The target is an 11S seed storage globulin from a fabid plant, possibly just one domain of it: MQNALFLPHWHINAHSILHVLRGSARIQVVDHNGNNVFDEELREDQVLTIPQNFAVGAQAGNDGFEYISFKTNDHAIVNTLAGRTSVIRALPEDVIANSYQISNGDARNLKYGRQESLLAPSRSESQRRAEA

The starting design is a 79-residue minibinder: DNYTVTIQIVELEDGTIAIAIFIYDEDDGVWYIILIVKRPDDPDDEAKVYILRIPDNDDVDPNVVRADDPKRVRVNPIR

Modelled complex:
């Protein structure tokens, strides 16, 4: 629970997005030259972006550490018949358009584009890590 | 307008749903990401939404979204 947990081989050729679901951890990020470029505690609902080719270590806090991550090189996956489509359609169109400086037409295409609900992998490349 | 859009969706065993929408700007070499996370104990039809920007080069630093929490957005039913 309080034991430090190092994530060896987080050397990835993709950017990573780490979202803390519960608990906390001290996160250390080392660039490709070996310099420590991040050393802070992440807590629930915080998100960290980690550049490609950087190494990441995590040391769980007293209440454990649960997270989910996505990587830019992961393939797109639809896990439910309507899950992705319903959430995307529920988002306000102007939130999408304004956030990415794209036209409302492009945002509409993102919201109402072709459904990919028929292809489900056996597992997601995104990870959940529980430290109890 | 040279954007590539991909979507990744994950459902966890506890009912948490996480969606990442990756928008790659090929002209500027930048990822724009909408991260949507809905936990089973979130209020009706609400999810947390994060908007992220990650340059696609060696000079970026790690970034933390630490504002006063993510936006809460009502998740409407399909249709």
């Amino acid at each position: 629970m309080q034991n430090a947990l190092f994530l060896p081989h987080w050397h990835i050729n993709a950017h990573s997005i780490l979202h803390v679901l519960r608990g906390s951890a001290r996160i250390q990020v080392v660039d490709h030259n070996g310099n420590n470029v991040f050393d802070e505690e992440l807590r629930e609902d915080q998100v960290l972006t980690i550049p490609q080719n950087f190494a990441v270590g995590a040391q769980a806090g007293n209440d454990g550490f649960e997270y989910i991550s996505f990587k830019t090189n992961d393939h797109a996956i639809v896990n439910t018949l309507a899950g992705r489509t319903s959430v995307i359609r529920a988002l306000p169109e102007d939130v999408i358009a304004n956030s990415y400086q794209i036209s409302n037409g492009d945002a509409r295409n993102l919201k109402y584009g072709r459904q990919e609900s028929l292809l489900a992998p056996s597992r997601s490349e995104s990870q959940r890590r529980a430290e109890a | 307008d040279n954007y590539t859009v991909t979507i990744q969706i994950v459902e966890l065993e506890d009912g948490t749903i996480a969606i990442a929408i990756f928008i790659y700007d090929e002209d500027d070499g930048v990822w724009y990401i909408i991260l949507i996370v809905k936990r089973p104990d979130d209020p009706d039809d609400e999810a947390k939404v994060y908007i992220l920007r990650i340059p696609d080069n060696d000079d970026v630093d790690p970034n933390v979204v630490r504002a006063d929490d993510p936006k809460r957005v009502r998740v409407n039913p399909i249709r």

The site centers on the target's β-strands, where hydrophobic I17, F38, V47 and F70 lie among polar H19, D45 and T49, with loops around the edges. Nothing here was made or tested in a lab, so every structure and outcome is a prediction. Each variant edits the working design, the best binder so far, and is compared with it.

Is a variant with P to D at position 55 predicted to bind better or worse? This proline ends the binder's fourth strand, and its backbone hydrogen-bonds to the target's H15. Neither: predicted binding is about the same. The aspartate only grazes H15 and the pose shifts, so that bond seems dispensable. The starting design stays.

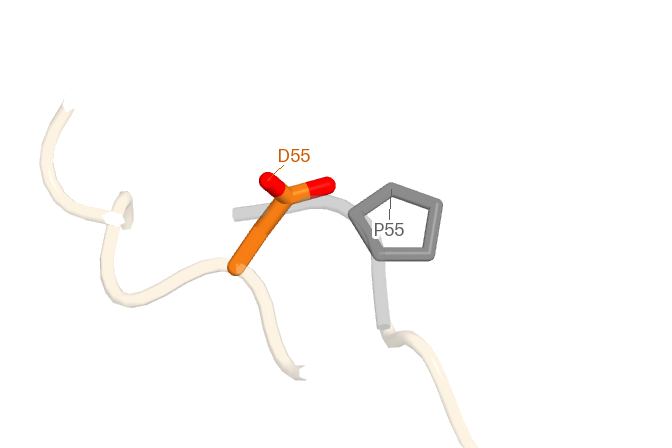
P to D at position 55, with the old side chain in gray and the new in orange; target residues, blue in these close-ups, are too distant to appear here. The close-ups each come from a single predicted structure, whose polar contacts are dashed; the text counts only contacts that most of the models share.

Does L to F at position 52 hurt modelled binding? This fourth-strand leucine rests against the target's I17, V47 and T49. Yes, predicted binding suffers badly. No reliable pose emerges, perhaps because a rigid ring is too bulky for that space. Leucine stays.

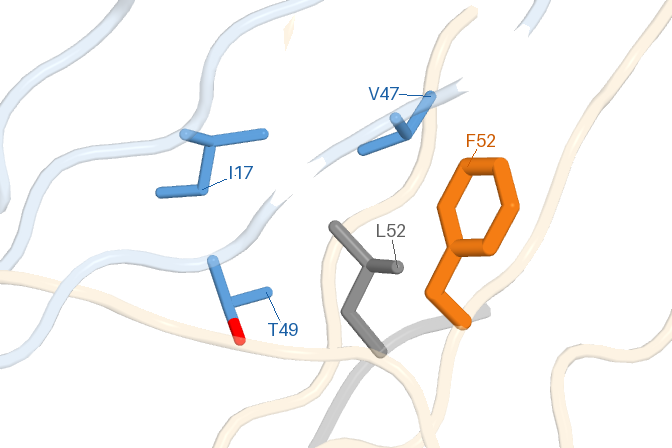
L to F at position 52, laid onto the earlier pose, with the target's I17, V47 and T49.

Does I to T at position 51, where the binder touches the target's S99, enhance computed affinity? No, predicted affinity is comparable. The smaller, polar threonine makes no lasting contact and the pose shifts, suggesting that touching S99 is worth little. The edit is not kept.

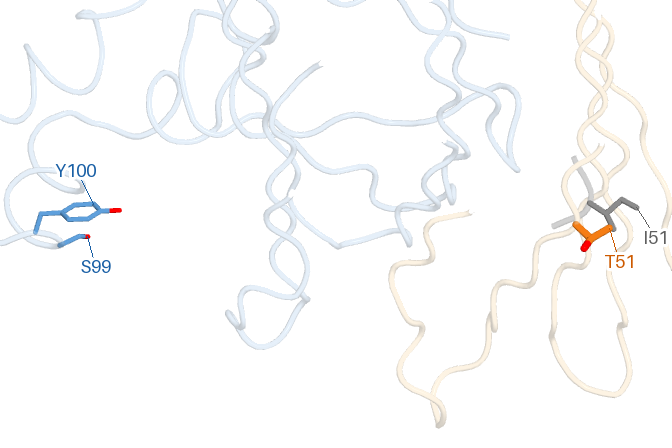
I to T at position 51, near the target's S99 and Y100.

Does predicted binding rise after Q to L at position 8? This first-strand glutamine meets the target's F70, D74 and A76 and hydrogen-bonds to the backbone of K71 and D74. No, computed binding stays flat. Leucine cannot make those bonds and only brushes F70, though new packing elsewhere in the shifted pose may compensate. Glutamine remains.

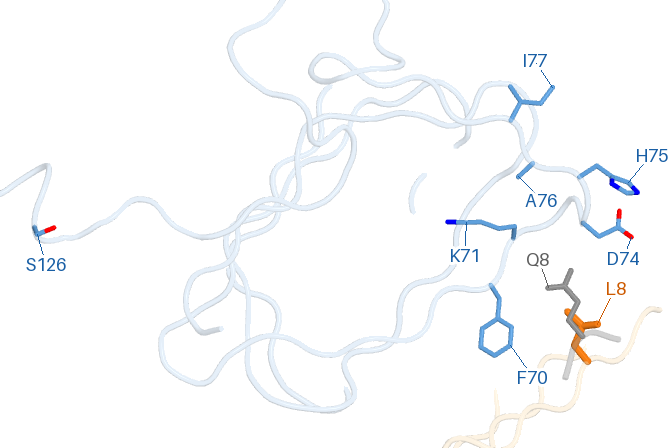
Q to L at position 8, with target residues including F70, K71, D74 and A76.

Is modelled binding tighter or looser with E to L at position 11 and I to V at position 33? The glutamate skims the target's T80, while the isoleucine contacts its I17 and makes a backbone hydrogen bond to its Y100. The variant is predicted to bind about as well. The new leucine finds no stable partner, and the valine loses the Y100 bond but still reaches I17, which may be enough. Neither edit is kept.

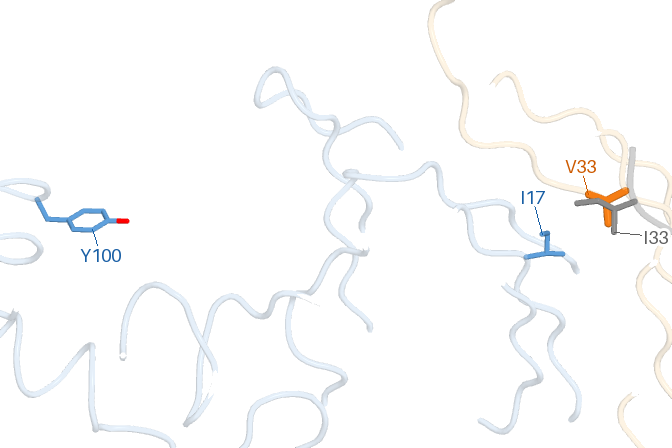
I to V at position 33, with the target's I17 and Y100.

Is a variant with L to Q at position 35 and P to D at position 62 predicted to bind better or worse? The third-strand leucine sits against the target's H19, V47 and F70, and the loop proline nestles among its V29, V37, F38, P51 and F54. Computed binding is far worse. The glutamine keeps F70 and hydrogen-bonds to H19, but the aspartate has no consistent contact, and the binder's D61 ends up near the target's like-charged D31. Putting polar groups on hydrophobic patches is the likely cost, though the blame cannot be divided. Both edits are dropped.

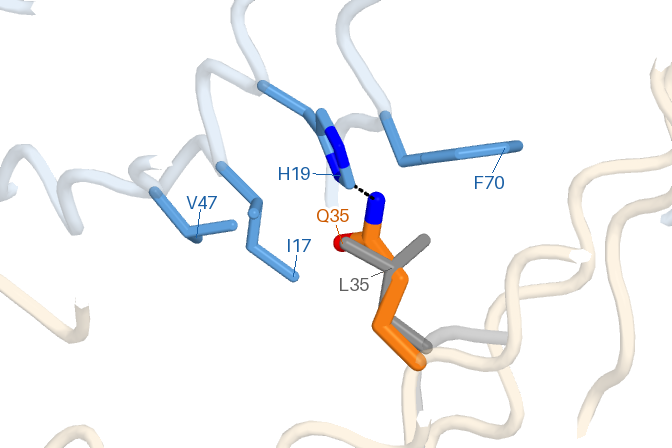
L to Q at position 35, with the target's I17, H19, V47 and F70.

Does Y to V at position 32 hurt predicted binding? This third-strand tyrosine leans on the target's Y100. Yes, modelled binding drops steeply. Valine merely brushes the target's S99, and the pose moves, shedding contacts elsewhere. The large ring may help hold the binder in position, and it stays.

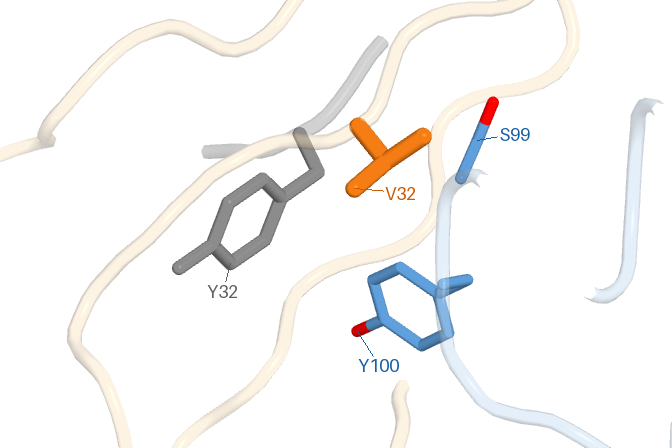
Y to V at position 32, with the target's S99 and Y100.

Is Y to N at position 50 expected to enhance affinity? This fourth-strand tyrosine lies against the target's H19 and V47, hydrogen-bonding to H19 and the backbone of D45. No, predicted affinity is diminished. Asparagine retains only V47, probably because it is too short to reach the polar partners. Tyrosine is retained.

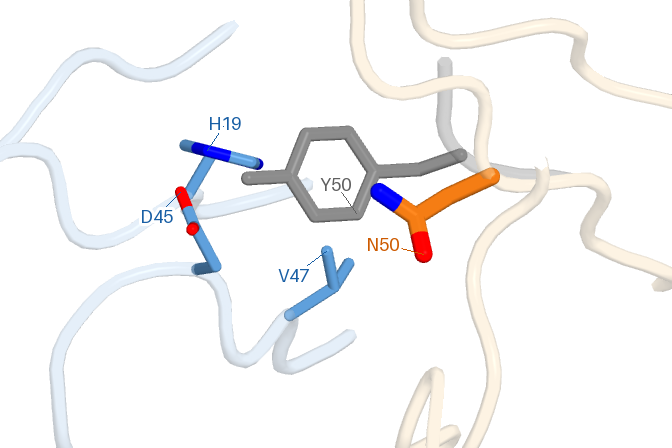
Y to N at position 50, with the target's H19, D45 and V47.

Does computed binding rise after R to Y at position 39? This loop arginine lies along the target's L21, hydrogen-bonds to its backbone and forms a salt bridge with the target's E44. No, it is predicted to fall sharply. The variant has no trustworthy pose, so the cause is uncertain, but tyrosine lacks the flexibility and positive charge that suit this acidic edge. Arginine stays.

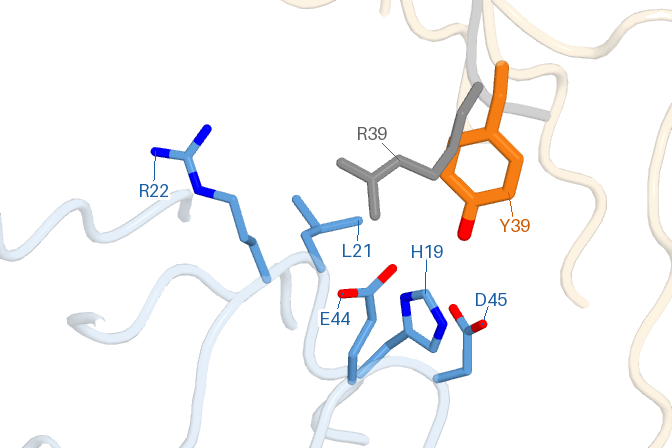
R to Y at position 39, laid onto the earlier pose, with target residues including L21, E44 and D45.

Does D to L at position 61, a loop residue that hardly reaches the target's P51, tighten or loosen modelled binding? It tightens predicted binding. The pose adjusts and the leucine settles against the target's V37. A greasy side chain likely suits this hydrophobic patch better than a charged one. This becomes the working design.

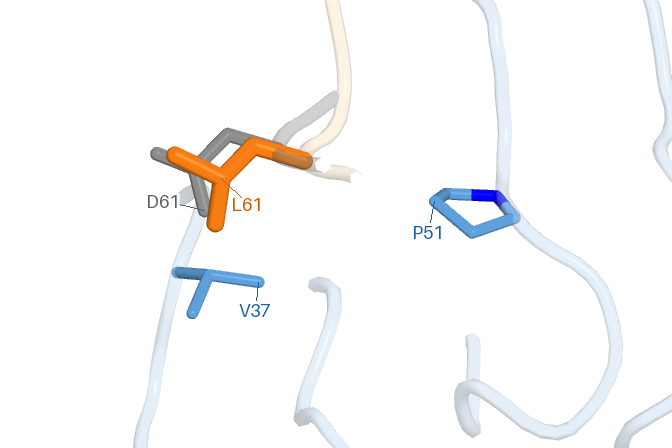
D to L at position 61, with the target's V37 and P51.

Would V to L at position 60 plus L to R at position 61 be expected to do better or worse? The valine touches the target's P51, and the leucine its V37. Predicted binding is worse. Position 60 still meets P51, but the arginine only skims V37, T49 and P51. Losing the hydrophobic contact at 61 would fit the previous result, although the edits are not separated. Neither is kept.

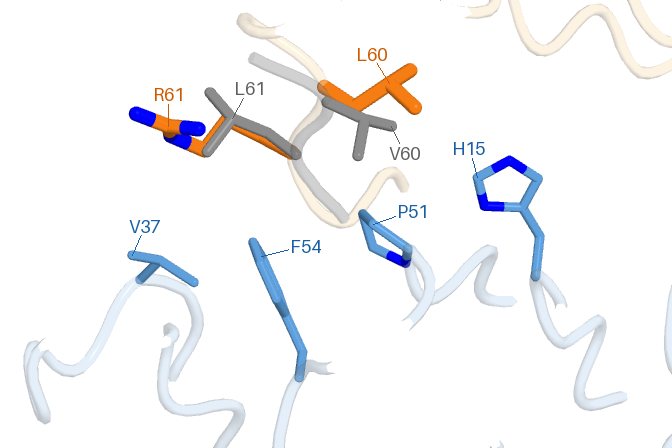
V to L at position 60 and L to R at position 61, with the target's H15, V37, P51 and F54.

Does N to I at position 63 hurt predicted binding? Here the binder's fifth strand pairs with the target through backbone hydrogen bonds to T49. Yes, it hurts computed binding. The bonds survive and isoleucine even adds packing against T49, so the contacts do not explain the loss. Asparagine stays.

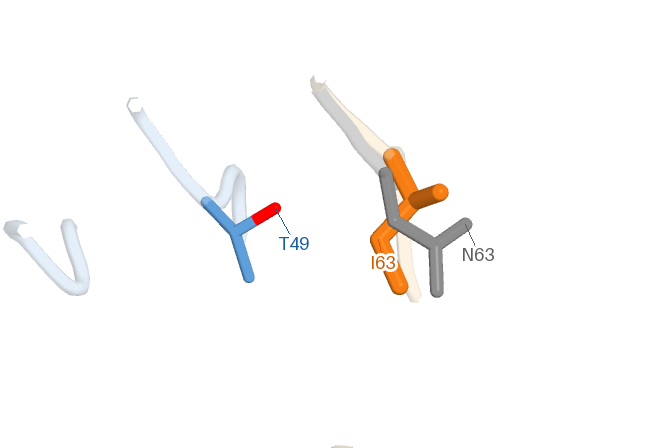
N to I at position 63, with the target's T49.

Do A to H at position 18 and V to L at position 64 enhance modelled affinity? The second-strand alanine touches the target's F70, and the fifth-strand valine its F38. Yes, predicted affinity is enhanced. The histidine reaches the target's H19, I68 and F70, hydrogen-bonding to H19 as the binder's Y50 lets go of it. The leucine spreads across the target's F38, L42, Q46 and L48. Both larger side chains seem to fill spare room, though neither can be credited alone. Both join the working design.

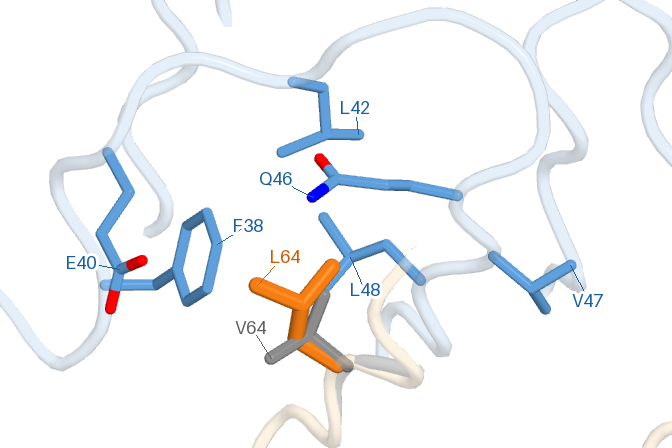
V to L at position 64, with target residues including F38, L42, Q46 and L48.

Is binding expected to rise after A to D at position 20 and D to E at position 56? The second-strand alanine faces the target's F70, and the loop aspartate hydrogen-bonds to its H15. No, predicted binding falls a long way. The glutamate loses that bond, the new aspartate puts a charge against F70, and the binder's H18 loses some packing. Either edit could be responsible, and both are dropped.

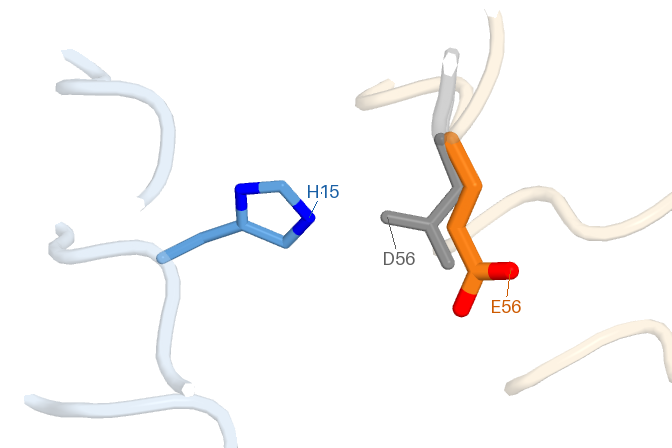
D to E at position 56, with the target's H15.

Is computed binding tighter or looser with L to T at position 52 and N to E at position 63? The leucine contacts the target's I17, V47 and T49, and the asparagine's backbone pairs with T49. Neither, as predicted binding holds level. Threonine only grazes I17 and T49, while glutamate preserves the pairing. Position 52 appears to tolerate shrinking better than growing, unless the two edits offset each other. The working design is unchanged.

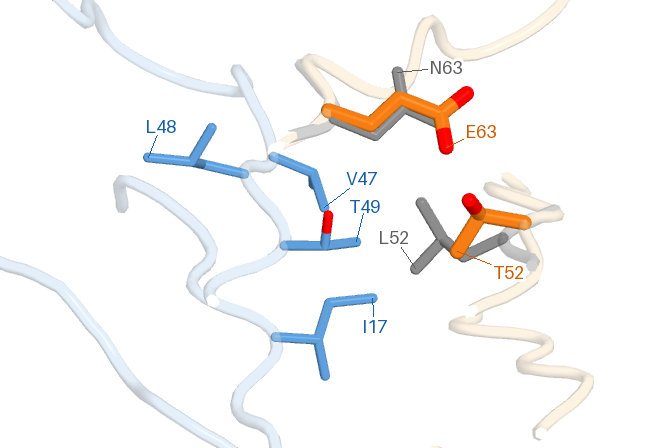
L to T at position 52 and N to E at position 63, with the target's I17, V47, L48 and T49.

Is a variant with I to V at position 33, this time alone, predicted to bind better or worse? The isoleucine still rests on the target's I17. Modelled binding is about the same. Valine keeps that contact, so the extra carbon seems unnecessary, but the edit is not adopted.

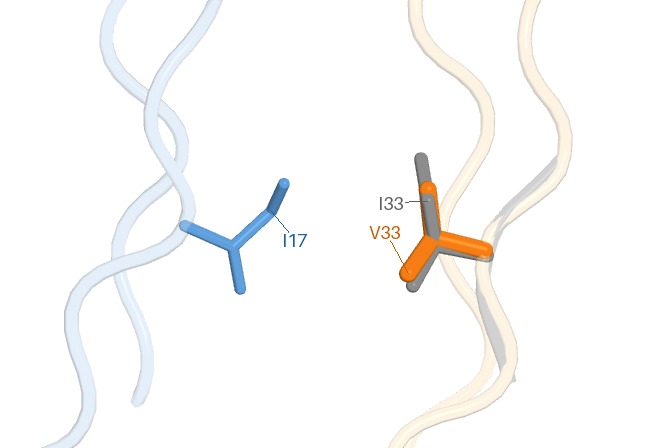
I to V at position 33, with the target's I17.

Do A to S at position 20 and A to L at position 67 hurt computed binding? The first alanine touches the target's F70, and the second, in a loop, its D45. Yes, predicted binding is much weaker. Serine stays against F70 and the leucine's backbone bonds to the target's V47, but binder positions 60 and 61 lose their packing. Both variants with a polar residue at 20 fare poorly, hinting that F70 prefers a nonpolar neighbor, though each carries a second edit. These edits are dropped too.

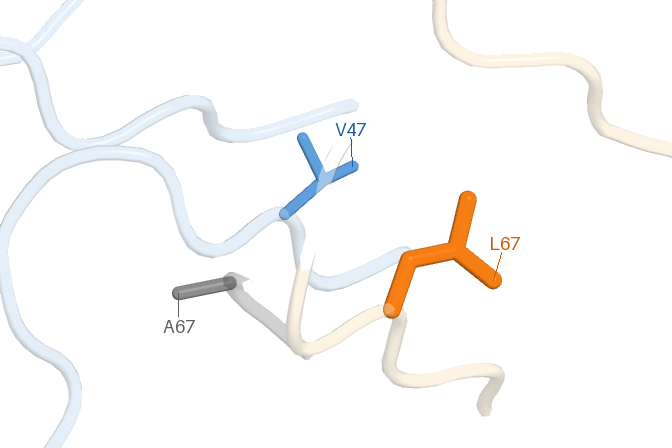
A to L at position 67, with the old binder laid onto the new pose beside the target's V47.

The best design overall carries D to L at position 61, A to H at position 18 and V to L at position 64. It has a confidently modelled interface and is predicted to bind far better than the start: DNYTVTIQIVELEDGTIHIAIFIYDEDDGVWYIILIVKRPDDPDDEAKVYILRIPDNDDVLPNLVRADDPKRVRVNPIR

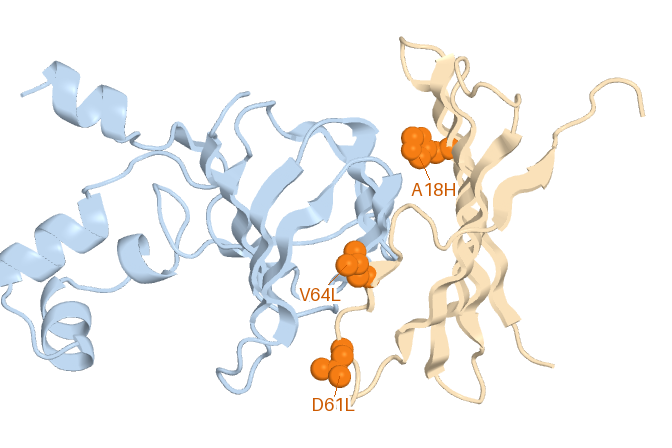
The final complex, with the target in pale blue, the binder in pale orange and the changed side chains as orange spheres.

The predictions favor a binder that pairs its backbone with the target's V47 and T49, through positions 65 and 63, and covers the nearby hydrophobic patch with leucine at 61, proline at 62 and leucine at 64. Around the target's F70 and H19, they favor histidine at 18, alanine at 20 and leucine at 35, although these positions, like 62 and 64, were only changed in pairs. The acidic edge at the target's E44 and D45 suits a long, positive arginine at binder position 39 and a far-reaching tyrosine at 50. Tyrosine at 32 also appears to matter, even though its contact is absent from the final model.

Binder positions 8, 33, 51 and 55 look more forgiving. The predictions argue against a bulky ring at 52, isoleucine at 63 and shorter replacements for those two tyrosines. More tentatively, they disfavor polar or charged side chains at 20, 35, 61 and 62, where the target offers a mostly greasy surface.